# Side-chain substitutions in a minibinder against a transcription regulator

The target is a transcription regulator, or possibly one domain of it. Its site is mostly helical, with hydrophobic side chains, several charged residues and a short loop.

Target sequence: MNELNTLIANKILKEELTYRLRNKYSVTQFCKTVGITRGVFYRTYVDMPDMFCDVIQYNIRQHFRNHRNCDTEQIIFAFLEHIDQTRLFYTNIYHLVSKNKSRHICQEIRNTFFQELQKHLHSSKYSNVHIKSITSVLFSHVTDWLVHEREKNACDIYNEVRFMLAKKV

Starting minibinder, 87 residues: FEEEFERVFRSVVESPAPDNIEVPAAAFKTASAYQDVLENGPSAARGLEEALRDLRRVVARVAGGTEEGRRNVRNLRRLLDAARRMR

Here is the predicted structure of the unmutated complex.
């Protein structure tokens, strides 16, 4: 049931957050849109940042599942393309999480990406320290992209981070 | 039963209708009603029946023009009939 709740929440939030800038998006607004009580919402989630975290983690896991046969370069580029195609969704979530001072949410999201990349690369050419560095550099550039560098596209960001994907012999 | 419910629900929510909020909203309400049945037993089955009926109606209106949508409507009918038998 929790995975189904996450799947549905993902669909609702994509509709609510993809097409316009949202300075606020409260539990009350979500419940009104869906037609549920706050009690029903709080059965699963503590607040909206909690739901956002769950949904972003789901999108990351689905990304790696859908690209399980791709190499690291392909997965990273496709991830950036996904963000570019639905940019306002990710920008809205970043802003809403930041305004609620839920910094632990950002760390949880990065840890999920790290874990998925680690699984993908299991007995590969990359050490765990290197995988963690890739994740940290990637998320730093994505954050700057969403907040400050809106004119750039996925290719531009990929070119900024691709140096991390080369392994020295 | 639980496996069938989850399979049908995943199909309904993953159907192509990205600009439509009505299907996901009805699905969220139905998932909540199903959770009530899991926690409180058959006494909550009327709520699940009502939610499934509404979801089926919405899916038929929004997606009934596609084979996938018609399949989802048929599968939701099976779940609705099962919920009626729980009462």
């Amino acid at each position: 049931m929790n995975e189904l709740n996450t799947l549905i929440a993902n669909k609702i939030l994509k509709e609510e957050l993809t097409y316009r800038l949202r300075n606020k998006y409260s539990v009350t607004q979500f419940c009104k849109t869906v037609g549920i009580t706050r009690g029903v919402f709080y059965r699963t989630y503590v607040d909206m940042p909690d739901m956002f975290c769950d949904v972003i983690q789901y999108n990351i896991r689905q990304h790696f599942r859908n690209h399980r046969n791709c190499d690291t370069e392909q997965i990273i580029f496709a991830f950036l393309e996904h963000i570019d195609q639905t940019r306002l969704f990710y920008t809205n979530i970043y802003h809403l999480v930041s305004k609620n001072k839920s910094r632990h949410i950002c760390q949880e999201i990065r840890n999920t990406f790290f874990q998925e990349l680690q699984k993908h690369l299991h007995s590969s050419k990359y050490s765990n320290v290197h995988i963690k560095s890739i994740t940290s550099v990637l998320f730093s550039h994505v954050t700057d992209w969403l907040v400050h560098e809106r004119e750039k596209n996925a290719c531009d960001i990929y070119n900024e981070v691709r140096f991390m994907l080369a392994k020295k012999v | 039963f639980e496996e069938e419910f989850e399979r049908v629900f995943r199909s309904v929510v993953e159907s192509p209708a990205p600009d439509n909020i009505e299907v996901p909203a009805a699905a969220f309400k139905t998932a909540s009603a199903y959770q009530d049945v899991l926690e409180n037993g058959p006494s909550a089955a009327r709520g699940l029946e009502e939610a499934l009926r509404d979801l089926r109606r919405v899916v038929a209106r929004v997606a009934g023009g596609t084979e996938e949508g018609r399949r989802n409507v048929r599968n939701l009918r099976r779940l609705l009939d099962a919920a009626r038998r729980m009462r």

All structures and binding effects described here are computed, and none is measured. Each trial makes one substitution in the reference, meaning the best binder so far, and is compared with it.

## Binder helix 2 and the preceding loop

Binder S32, in helix 2, only grazes target V40 and R43. What is the expected binding outcome of S32L?

Probably unchanged binding, so serine stays. Leucine brushes target N5, I36, V40 and T44, apparently without burying enough surface to matter.

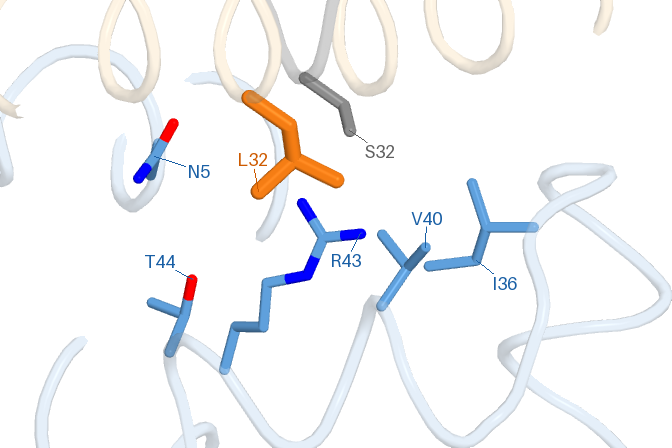
S32L beside target N5, I36, V40, R43 and T44, with the old side chain gray, the new one orange and target residues blue. The close-ups each come from a single predicted structure, whose polar contacts are dashed; only those that persist from model to model count as bonds in the text.

Binder N20, in the loop, lies just within reach of target E15. For N20R, what is the direction of any change in binding?

No real change is predicted, and the reference stands. Arginine forms a salt bridge with target E15, but the cost of desolvating and ordering it may cancel the gain.

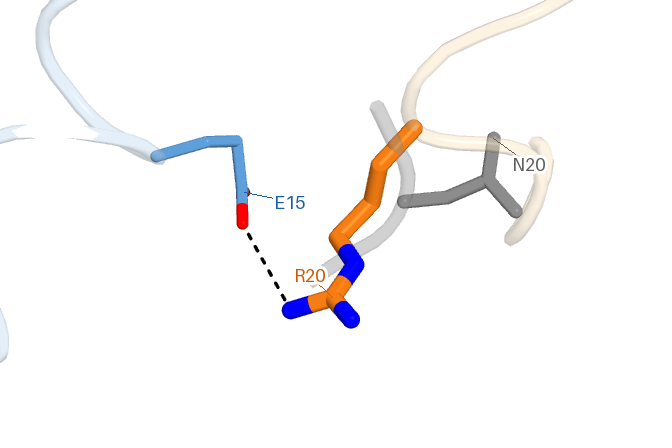
N20R with target E15.

Binder P18, also in the loop, has only faint contact with target E15 and Y19. Would P18G likely compromise the binder's hold?

Unlikely; the predicted hold tightens greatly, and this variant becomes the reference. Glycine itself hardly meets target K11, but binder D19 gains a salt bridge to that lysine, and binder S32 gains a backbone hydrogen bond to target R43. Replacing rigid proline with flexible glycine plausibly lets the loop settle into a better position.

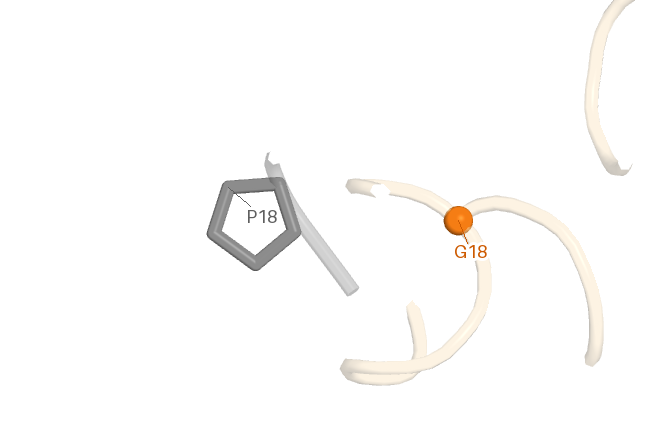
P18G, with the old binder laid onto the new pose.

## Facing the target's first helix and short loop

Binder K29, in helix 2, lies against target V34, G35 and I36. What is the expected binding outcome of K29I?

Probably much diminished binding, so lysine stays. Isoleucine keeps only a glancing contact with target I36. Its short, branched side chain seems unable to follow the target loop as lysine does.

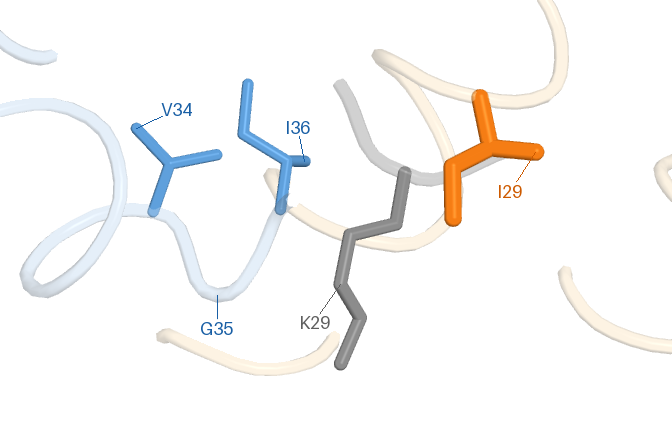
K29I with target V34, G35 and I36.

Binder D19 pairs with target K11 from the loop. Which way, if any, does binding move with D19K?

Sharply downward in the prediction, and aspartate is retained. The salt bridge disappears, and binder I21 loses contact with target E15. Placing a positive charge near target K11 probably turns attraction into repulsion and unsettles the loop.

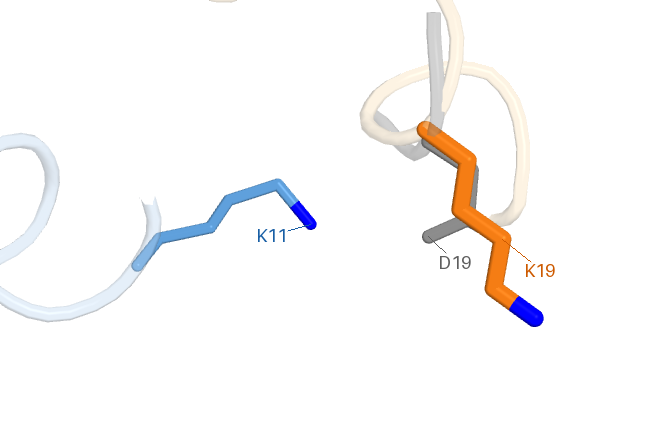
D19K with target K11, the old binder laid onto the new pose.

Binder A31, in helix 2, lightly touches target M1, N5 and I8. Would A31G likely weaken the hold?

Yes, the modelled hold is far weaker, so alanine stays. Glycine has no stable target contact, and binder F5 loses target L4. Such small contact changes hardly explain so large an effect; glycine's tendency to destabilize helices may contribute.

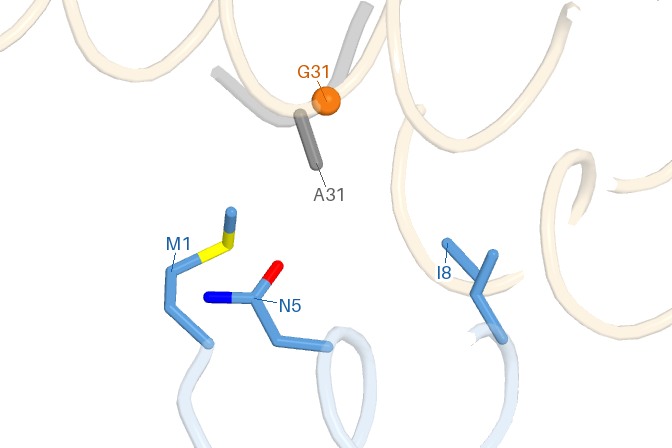
A31G with target M1, N5 and I8.

Binder K29 still rests along target V34, G35 and I36. What binding outcome is expected of K29R?

Probably improved binding, and the substitution joins P18G in the reference. Arginine keeps the contact with target G35 and donates a hydrogen bond to the backbone of target V34. Taken with K29I, this suggests that the position rewards a long donor able to reach a carbonyl at the end of a target helix.

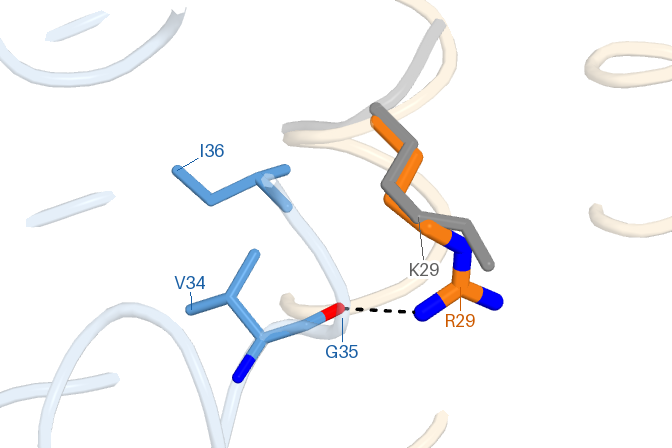
K29R with target V34, G35 and I36.

## Binder helix 1

Binder R10 forms a salt bridge with target E3 and leans on target L7. For R10L, in which direction does binding change, if at all?

Downward: predicted binding deteriorates greatly, and arginine stays. Leucine touches target L4 but gives up both former partners. Arginine probably suits this spot because it offers a charged tip together with a long stem for packing.

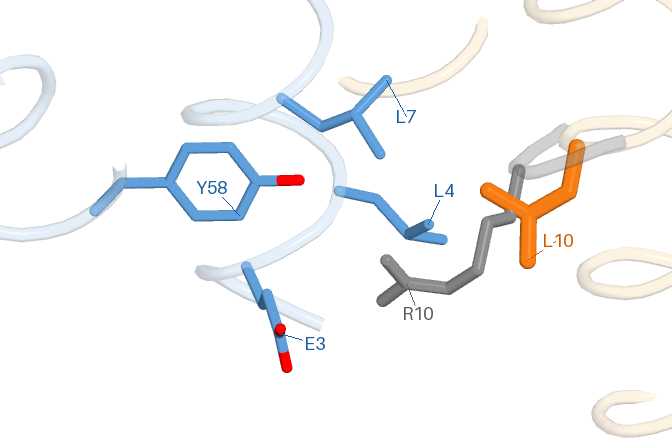
R10L with target E3, L4, L7 and Y58.

Binder F9 sits against target L4. Is F9L likely to loosen the binder's grip?

Unlikely; the grip is predicted to tighten, and F9L is carried forward with P18G/K29R. Leucine keeps the contact with target L4, while binder E6 now nestles against target M1. The smaller hydrophobic side chain may let the helices fit together more comfortably.

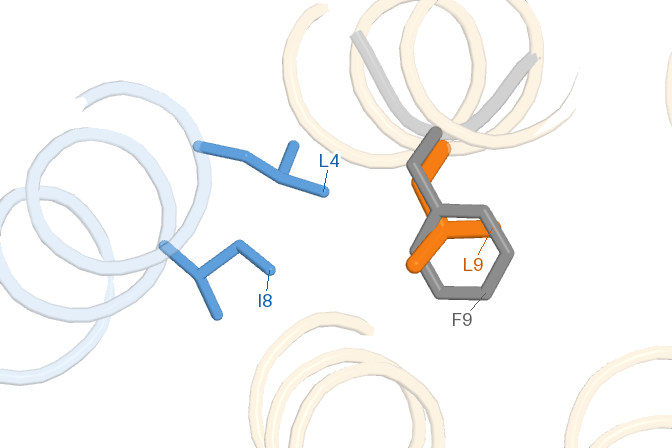
F9L with target L4 and I8.

## Binder helix 4 and the faces of helices 1 and 2

Binder E67, in helix 4, makes no lasting contact with the target. What is the expected binding outcome of E67P?

Probably unchanged binding, and the substitution is not kept. Proline makes no lasting contact either, so any local effect on the helix apparently does not reach the interface.

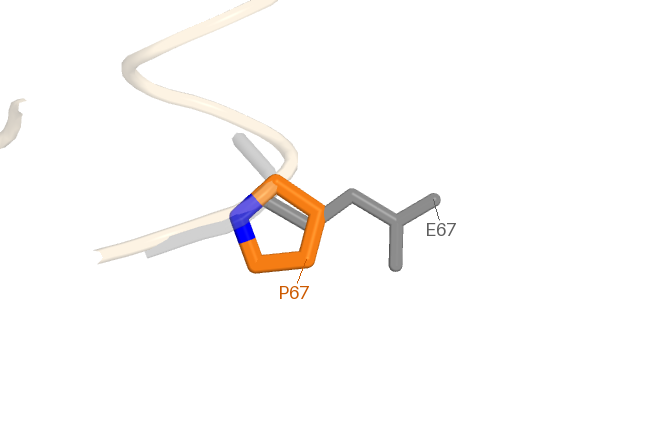
E67P, with no target residue close enough to be drawn.

Binder A25, in helix 2, touches target V34. Which way, if either, does A25W shift binding?

Neither way appreciably, by prediction, so alanine stays. Tryptophan spreads over target I12, T33 and V34, but binder I21 loses target I12 and T33, and binder P24 also loses target I12. The ring seems mostly to take over surface that its neighbours already cover.

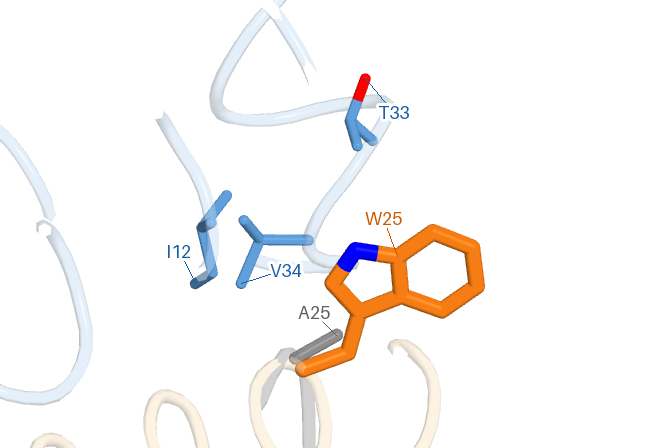
A25W with target I12, T33 and V34.

Binder Q35, in helix 2, rests against target R43. Would Q35R likely compromise the hold?

Unlikely; the computed hold stays about the same, and glutamine remains. Arginine only skims target M1, N5, R43 and T44, which suggests that the original packing contributes little.

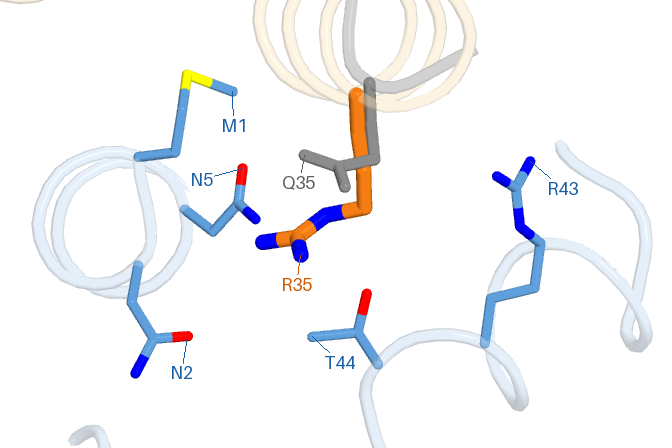
Q35R with target M1, N2, N5, R43 and T44.

Binder E14, in helix 1, contacts target L7. What is E14I expected to do to binding?

Probably very little, so the reference stands. Isoleucine meets the same leucine, and glutamate's methylene groups may already supply what that contact needs.

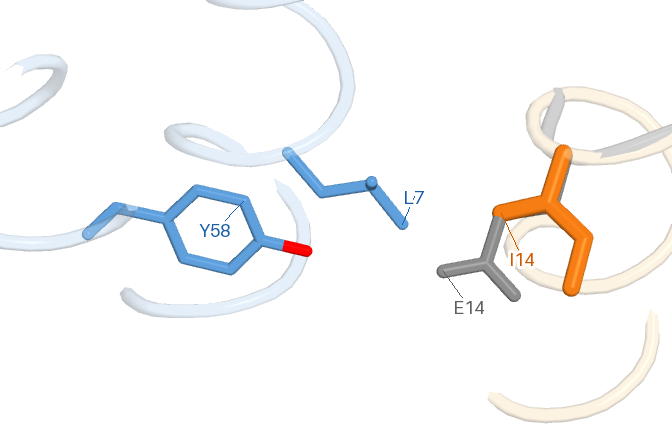
E14I with target L7 and Y58.

Binder P24, in helix 2, fits against target K11 and I12. For P24Y, what is the direction of any change in binding?

The prediction shows no clear shift, and proline stays. Tyrosine keeps both partners and adds target E15, but binder D19 loses its salt bridge and ends up near that same negative glutamate. Added packing may offset the poorer electrostatics.

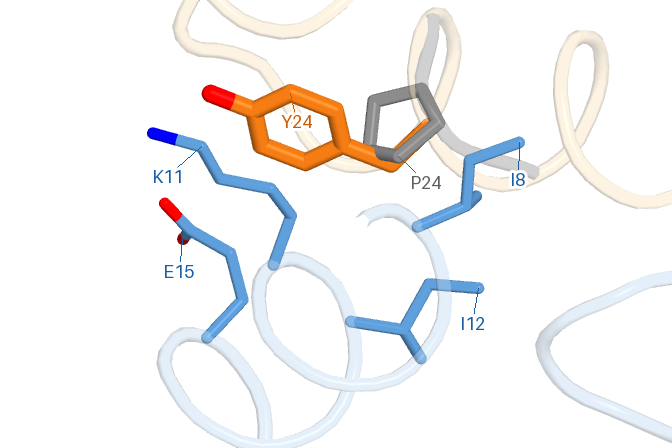
P24Y with target I8, K11, I12 and E15.

Binder Q35 still lies against target R43. Would Q35D likely weaken the hold?

Unlikely; the modelled hold is much the same, and the reference is kept. Aspartate hydrogen-bonds to target N5, while binder R10 loses its salt bridge to target E3. These changes may balance, or both may be minor, so that bridge alone may not explain the R10L result.

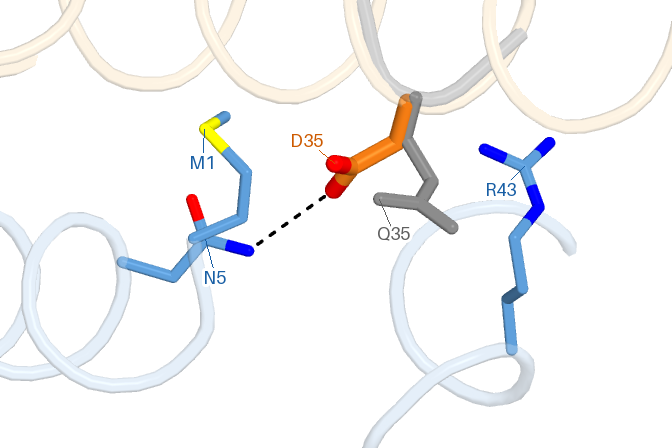
Q35D with target M1, N5 and R43.

## The whole interface

The best design overall is F9L/P18G/K29R. Its predicted binding is far better than that of the start, and its interface is modelled with confidence.

Final sequence: FEEEFERVLRSVVESPAGDNIEVPAAAFRTASAYQDVLENGPSAARGLEEALRDLRRVVARVAGGTEEGRRNVRNLRRLLDAARRMR

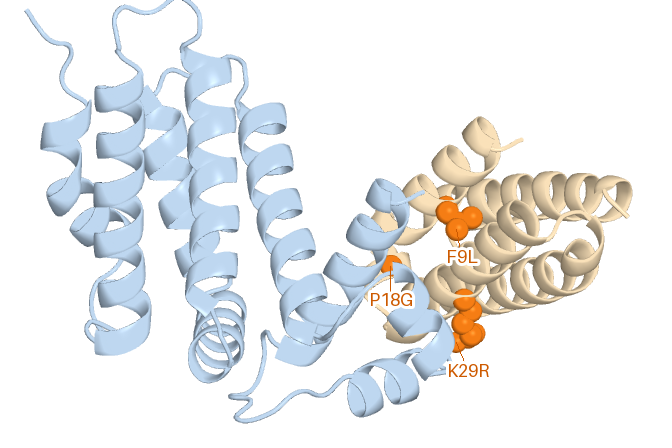
The final complex, with the target pale blue, the binder pale orange and the side chains of F9L/P18G/K29R as orange spheres.

The predictions favor a binder that covers the target's hydrophobic patch with two helices. On helix 1, binder F5 and L9 cover target L4, with leucine preferred to phenylalanine at position 9, and binder V13 meets target L7 and I8. On helix 2, binder I21 covers target I12, and binder F28 lies among target I8, I12, F30, V34 and I36. The roles of binder F5, V13, I21 and F28 rest on modelled contacts alone, since no trial varies them.

Around this patch, the predictions favor arginine at binder position 10 near target E3, an acid at 19 facing target K11, and arginine at 29 reaching the backbone of target V34. They favor glycine at loop position 18 but alanine at helical position 31.

They disfavor short hydrophobic replacements at binder positions 10 and 29, a positive charge at 19, and glycine at 31. Extra bulk at binder positions 20, 24, 25, 32 or 35 brings no clear predicted gain, even where it adds contacts.